The target is the transcriptional coactivator p15 (PC4) C-terminal domain-containing protein from Posidoniimonas corsicana.

Target sequence: MTNSTTKNAPVDRVRLGRISAAIWKQTAGDGKTFYNFTIERSYKDEAGNYQSAASFSLGDALVVAKLANLVDTRIRKLMDAEYAASRSDEEYGDAE

Starting minibinder sequence: MSEALREFIEVMKNYLNEGEAKLFIRLVETHGKVRRRAEKLARMFREKVKKESYNKAAIILENYVLDILEEYGQ

Computed backbone of the complex, before any changes:
């Protein structure tokens, strides 16, 4: 079972510069799935190692806004594709 | 190039934008200094994936690749 890439891995991501959004598919306690997302910026600490943070400066604000817009589009496409796939199985059988 | 680097490049193709990935590959193929740095990054990725999730390790290493691109390709 290919667990390392399928468990808690993002289903999609978008990056603008050093700021990125990750889209996650989660399973609720009742088995229903839903999407959420995170936005983080990458920076180099004093030791020279890259870290991430979910806090931003004014200069990042419009980048974050654009990422949120792109995330909205991508999540909606994912939801539409899931709906279409479930309905095409039923509609294919009816419409043939 | 090493197997580690080949694997690392495939990972980075899923994280970098298309133009960035093409540039990184070209630089690895044409610049010895870039190739040596990329070999080190590939080994670092293998070690980080043991301690971090695949996605977190990949994001961290992507930043070092972006540093290379800023130095050589811009």

All structures and binding outcomes here are computed predictions, not measurements.

## Trial 1: N63Y

I'm deciding whether to order the N63Y variant. Does it bind better or worse than the baseline, the starting design?

Prediction: Worse; binding drops. N63, on the binder's fourth helix, hydrogen-bonds to target R18 and S42 and rests against target Y50. With tyrosine there, the binder cannot be placed reliably. The ring may be too bulky for this polar spot.

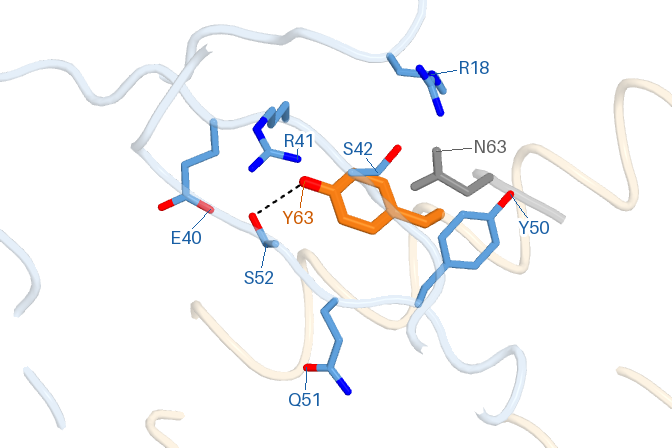
N63Y is shown near target R18, S42 and Y50, with the old side chain gray, the new one orange and target residues blue. Here and below, any dashes link polar atoms that lie close in one sampled model; the text counts only contacts that most of the models share.

## Trial 2: E20I

Does the E20I variant bind the target less or more avidly than the baseline?

Prediction: Less avidly. E20, on the binder's second helix, forms a salt bridge with target R15. Isoleucine has no charge to offer the arginine, which may be why no dependable binding arrangement emerges.

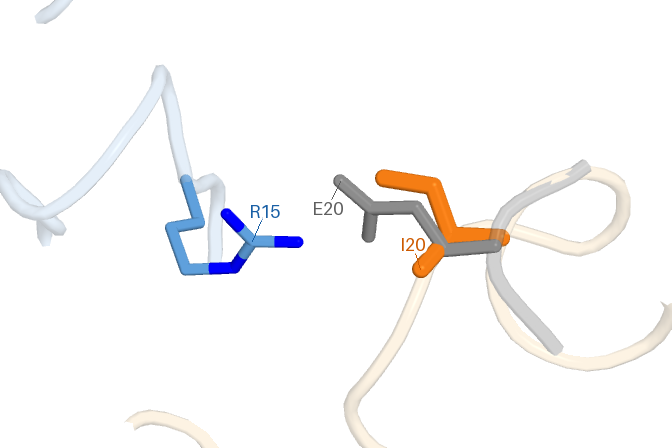
The E20I variant is laid onto the earlier design's pose beside target R15.

## Trial 3: I59T

Would I59T strengthen how the binder grips the target?

Prediction: Yes, it strengthens binding. I59, on the binder's fourth helix, only grazes target R13 and S42. Threonine grazes these and target S20 too. A smaller side chain with a hydroxyl may suit these polar neighbors, though such faint contacts do not explain the gain. T59 joins the baseline.

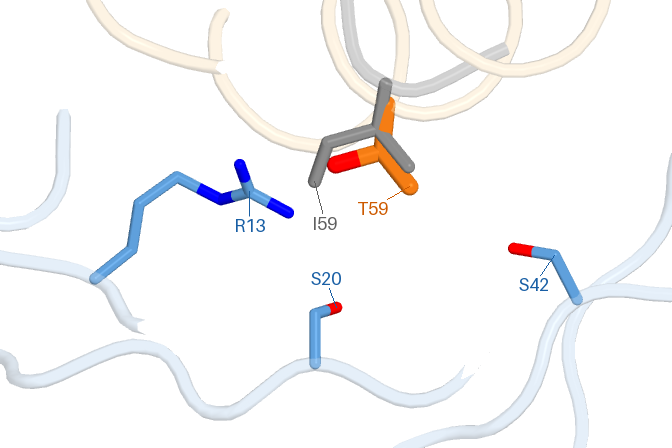
I59T is shown with target R13, S20 and S42.

## Trial 4: I60Y

Can you tell me whether I60Y improves or worsens binding?

Prediction: It improves it. Isoleucine at this fourth-helix position hardly reaches target Y50, whereas tyrosine lies against that residue and hydrogen-bonds to its backbone. The added reach seems to outweigh the loss of the side-chain hydrogen bond from binder N63 to target R18. The baseline now carries T59 and Y60.

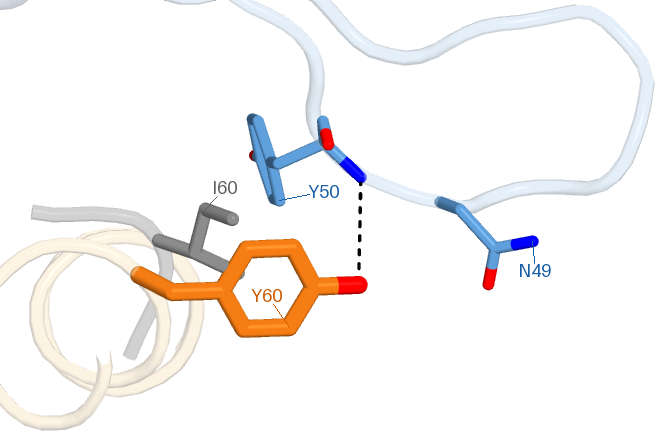
I60Y is shown with target N49 and Y50.

## Trial 5: D67Y

If I order the D67Y variant, should I expect better or worse binding than the baseline's?

Prediction: Far worse. D67, on the binder's fourth helix, makes salt bridges with target R18 and K44, and both hydrogen-bonds to and rests against target Y50. The tyrosine variant yields no trustworthy complex, probably because a large neutral ring cannot replace a compact acid between positive charges.

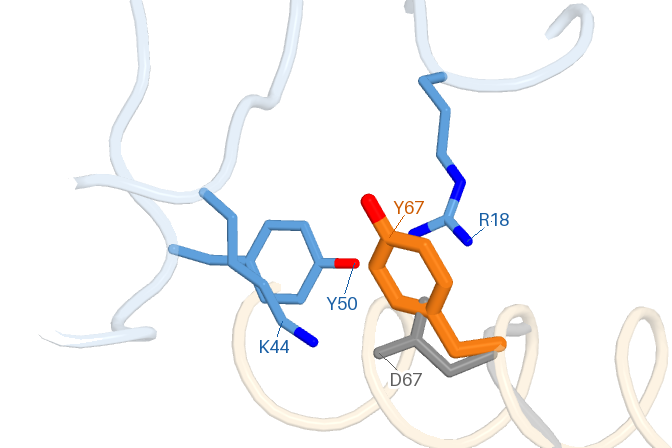
The D67Y variant is laid onto the earlier design's pose near target R18, K44 and Y50.

## Trial 6: E20I

With T59 and Y60 in place, does E20I bind less or more avidly than the baseline?

Prediction: Much less avidly. Binder E20 again gives up its salt bridge with target R15, and again the binder's position becomes uncertain. The gains on the fourth helix apparently cannot make up for this charge pair.

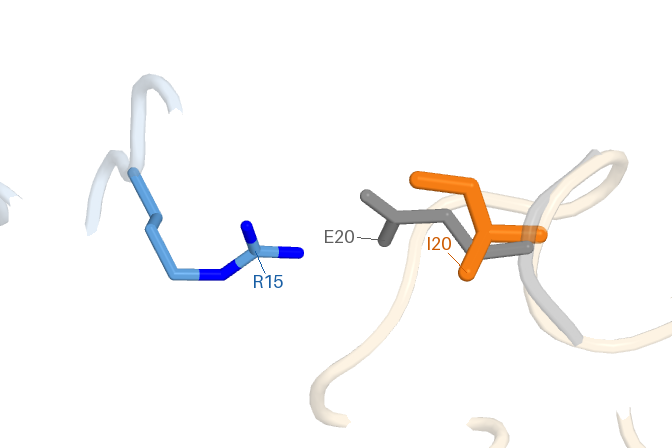
The E20I variant is overlaid on the earlier design's pose next to target R15.

## Trial 7: L66Q

Would L66Q strengthen the binder's grip?

Prediction: No, it weakens the grip greatly. L66, on the binder's fourth helix, nestles against target R15 and R18, and the glutamine variant cannot be placed with confidence. Arginine has a hydrocarbon stretch below its charged tip, which leucine probably covers better than a polar amide can.

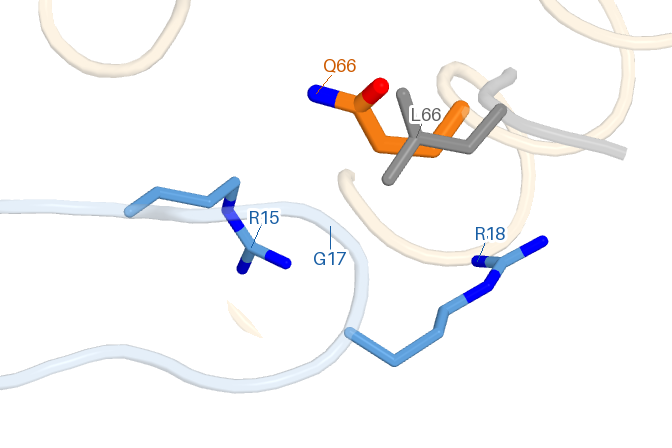
L66Q is shown with target R15, G17 and R18.

## Trial 8: E20D

Does E20D improve or worsen binding to the target?

Prediction: It worsens it sharply. Binder E20 pairs with target R15, but aspartate holds no lasting contact with the target. It has the same charge and is one carbon shorter, so reach appears to matter along with charge.

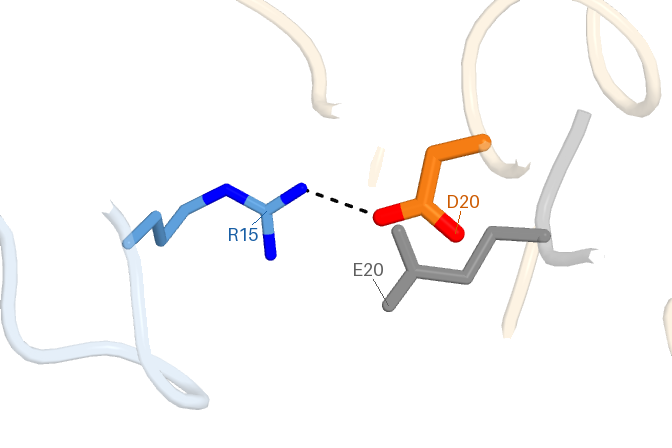
E20D is shown beside target R15.

## Trial 9: Y60T

I'm considering the Y60T variant. Does it bind better or worse than the baseline?

Prediction: Far worse; binding drops steeply. Binder Y60 lies against target Y50 and hydrogen-bonds to its backbone, while threonine only brushes it. Binder N63 regains its side-chain bond to target R18, without rescuing the design. Like the original isoleucine, threonine seems too short for this position.

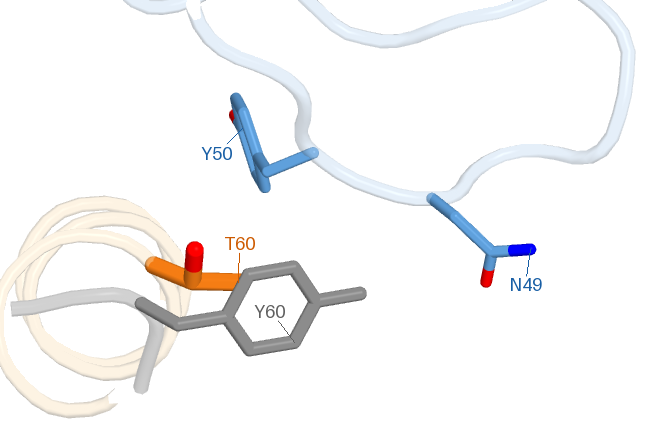
Y60T is shown with target N49 and Y50.

## Trial 10: N55Y

May I ask whether the N55Y variant binds less or more avidly than the baseline?

Prediction: More avidly. N55, on the binder's fourth helix, touches only P10 in a target loop. Tyrosine spreads across target A9, P10 and R13 and hydrogen-bonds to R13. Its ring likely suits the nonpolar alanine and proline, while its hydroxyl can engage the arginine. Y55 joins T59 and Y60 in the baseline.

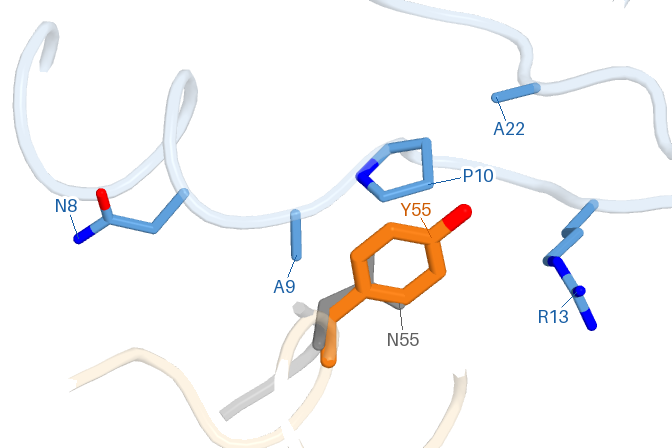
N55Y is shown with target N8, A9, P10, R13 and A22.

## Trial 11: L66W

Would L66W tighten the binder's hold on the target?

Prediction: No, it loosens it greatly. Binder L66 contacts target R15 and R18, but tryptophan keeps only R15, and binder E62 stops resting against that arginine. Taken with L66Q, this suggests the position needs a nonpolar side chain of moderate size.

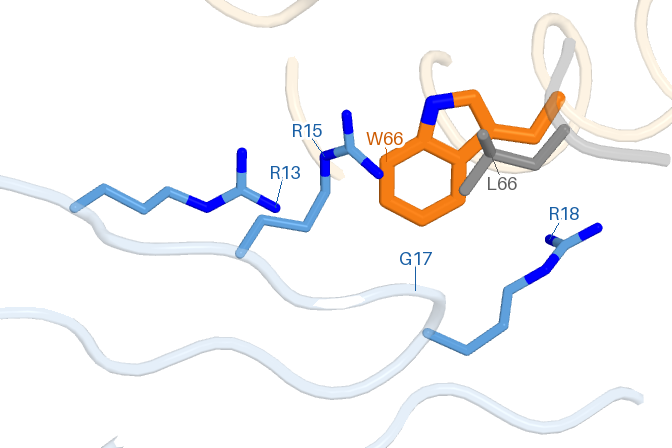
L66W is shown with target R13, R15, G17 and R18.

## Trial 12: E62H

Can you tell me whether E62H improves or worsens binding?

Prediction: It worsens it considerably. E62, on the binder's fourth helix, forms salt bridges with target R13 and R15 and leans on R15. Histidine, usually neutral, keeps only the leaning contact. Binder Y15 gains contact with R13 and a backbone hydrogen bond to R15, but these seem a poor exchange for the salt bridges.

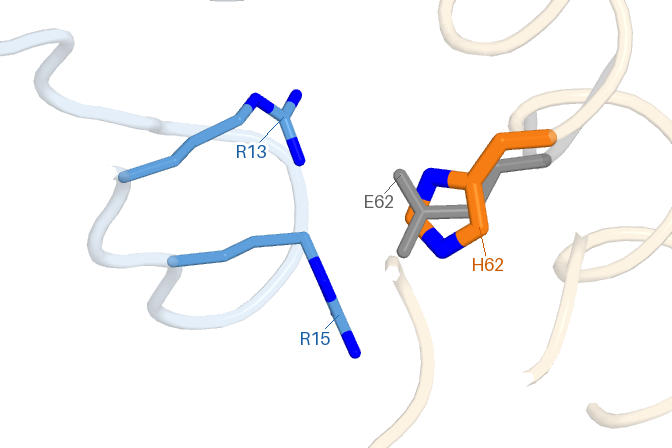
E62H is shown with target R13 and R15.

## Trial 13: E62D

Before I order the E62D variant, does it bind better or worse than the baseline?

Prediction: Worse. Aspartate keeps the salt bridge that binder E62 makes with target R13 but loses hold of target R15, and binder Y55 loses its hydrogen bond to R13. Retaining the charge may explain why the drop is milder than with histidine, yet spanning the arginines seems to take glutamate's length.

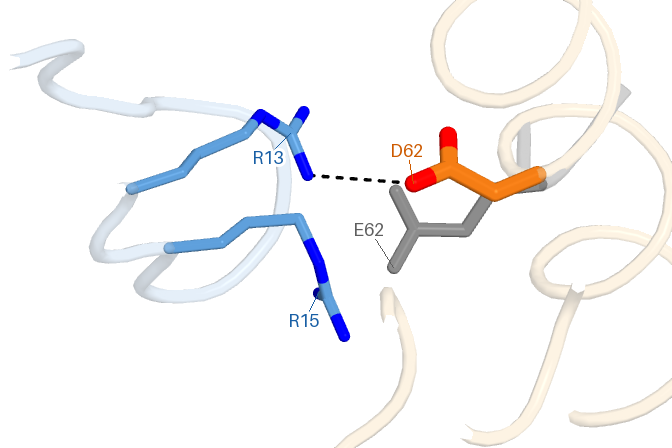
E62D is shown with target R13 and R15.

## Trial 14: Y64M

Does the Y64M variant bind less or more avidly than the baseline?

Prediction: Less avidly. Y64, on the binder's fourth helix, sits against target Y50 and hydrogen-bonds to the backbone of target G48. Methionine still touches Y50 but has no hydroxyl for G48, a likely reason for the drop. Binder N63 recovers its side-chain bond to target R18, which is not enough.

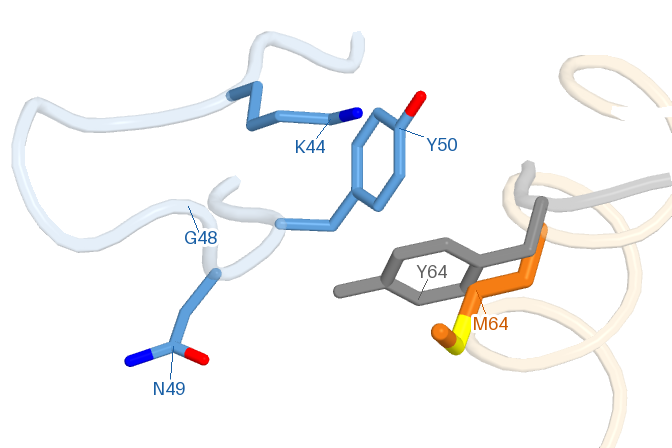
Y64M is shown with target K44, G48, N49 and Y50.

## Trial 15: N63D

Would N63D strengthen how the binder grips the target?

Prediction: No, it weakens the grip. Like binder N63, aspartate hydrogen-bonds to target S42, touches target Y50 and bonds through its backbone to target R18. It even adds a salt bridge with R18, so the contacts do not explain the loss. Placing another acid near binder D67 may carry a cost.

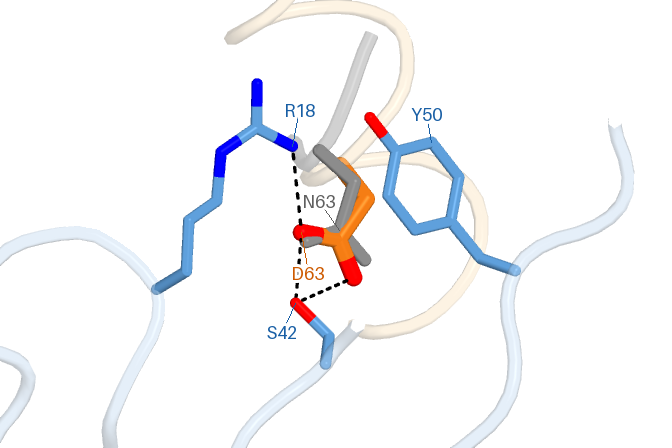
N63D is shown with target R18, S42 and Y50.

## Trial 16: Y55K

Does Y55K improve or worsen binding?

Prediction: It worsens it greatly. Binder Y55 covers target A9, P10 and R13 and hydrogen-bonds to R13. Lysine retains only P10, touching it and bonding to its backbone. It lacks a ring's broad surface, and R13 may repel its positive charge.

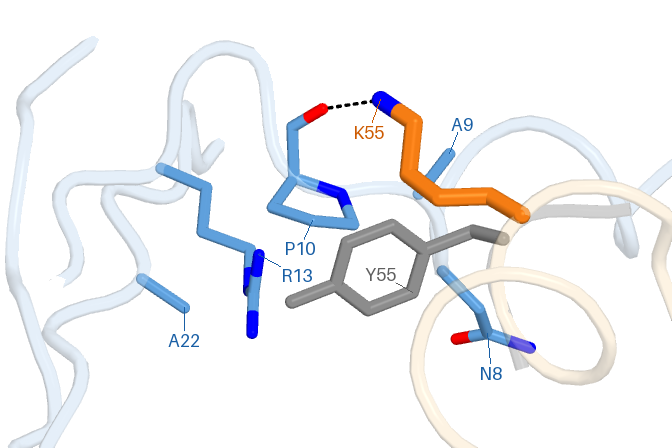
Y55K is shown with target N8, A9, P10, R13 and A22.

## Trial 17: L16E

I'm weighing an order for the L16E variant. Does it bind better or worse than the baseline?

Prediction: Far worse. L16, in a binder loop, only skims target R15. With glutamate the binder shifts position, and E16 meets target V14, L16 and L70 and forms a salt bridge with target R74.

Binder V11, S53 and Y55 find new contacts around target residues 9 to 13. However, Y55 loses target A9 and its hydrogen bond to target R13, and binder T59 comes away from R13. The new arrangement apparently gives up more than it gains.

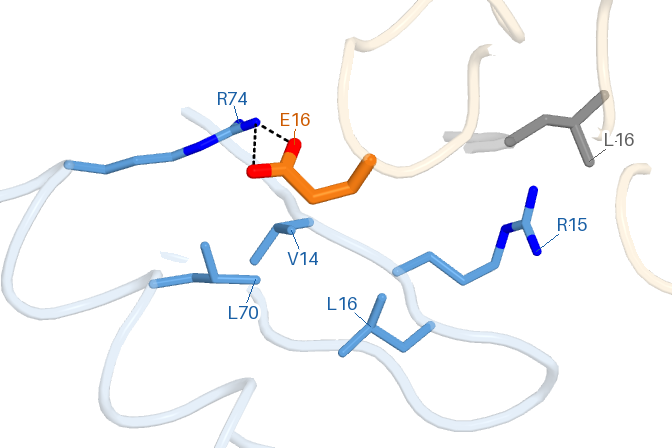
L16E is shown with the old binder laid onto the new pose, near target V14, R15, L16, L70 and R74.

## Trial 18: Y55W

Does the Y55W variant bind less or more avidly than the baseline?

Prediction: About equally avidly. Tryptophan keeps the contact that binder Y55 makes with target P10, gives up target A9 and R13, and reaches target W24. The exchange seems to balance, suggesting that an aromatic ring matters more here than the hydrogen bond to R13. The baseline keeps Y55.

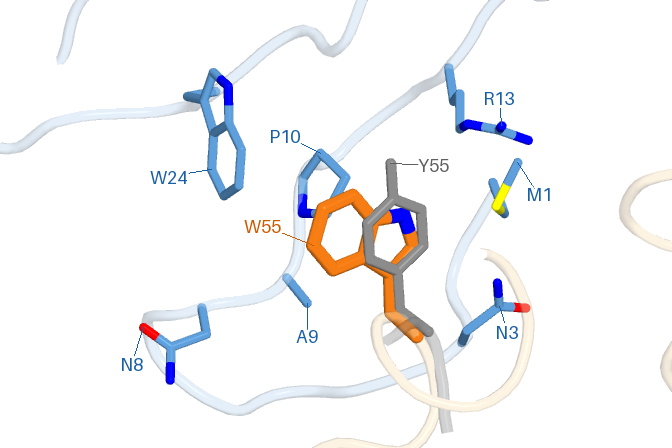
Y55W is shown with target A9, P10, R13 and W24.

## Trial 19: E20L

Would E20L strengthen the binder's grip?

Prediction: No, it weakens it. The salt bridge from binder E20 to target R15 gives way to a glancing touch, and binder E62 no longer leans on R15. Binder Y55 picks up target W24, but the lost charge pair probably counts for more.

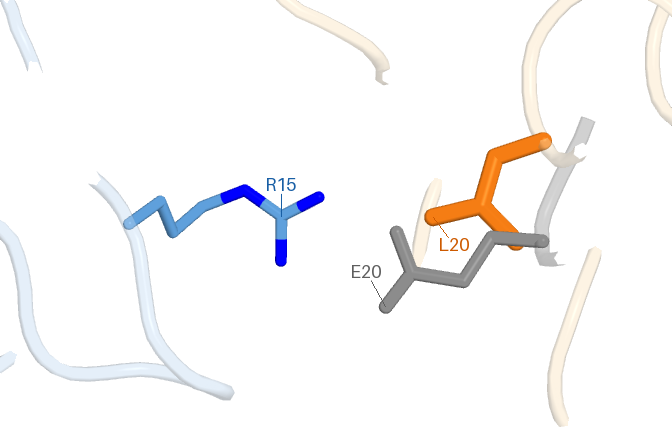
E20L is shown beside target R15.

## The final design

The best design carries N55Y, I59T and I60Y. It is predicted to bind far better than the starting design, with a confidently modelled interface.

Final sequence: MSEALREFIEVMKNYLNEGEAKLFIRLVETHGKVRRRAEKLARMFREKVKKESYYKAATYLENYVLDILEEYGQ

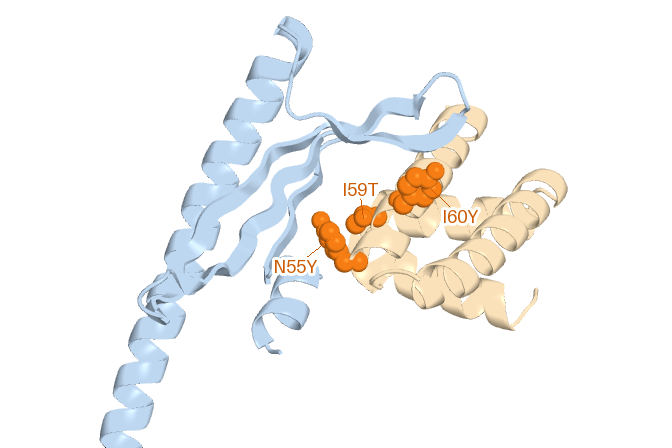
The whole final complex is shown with the target pale blue, the binder pale orange and the side chains changed from the start as orange spheres.

## What this target wants

The predictions favor acids that can reach the target's positive side chains: binder E20 for R15, E62 for R13 and R15, and D67 for R18 and K44. Binder E70 also pairs with R18, though it is untested. Between target R15 and R18, binder position 66 does best with a medium-sized nonpolar leucine.

They also favor aromatic rings at binder position 55, where tyrosine or tryptophan covers target P10, and tyrosines at 60 and 64 against target Y50. Y64 adds a hydrogen bond to the backbone of target G48, while the Y60 bond to Y50 is absent from the final model and is less certain. Small, neutral polar residues suit binder positions 59 and 63, with threonine against target R13 and asparagine beside target S42.

The predictions argue against removing the charge at binder positions 20, 62 or 67, shortening E20 or E62, and putting bulky rings at 63 or 66. They also disfavor glutamine at 66, lysine at 55 and losing the tyrosine at 60 or 64. An extra acid is no sure gain, since N63D and L16E each add a salt bridge yet lower predicted binding.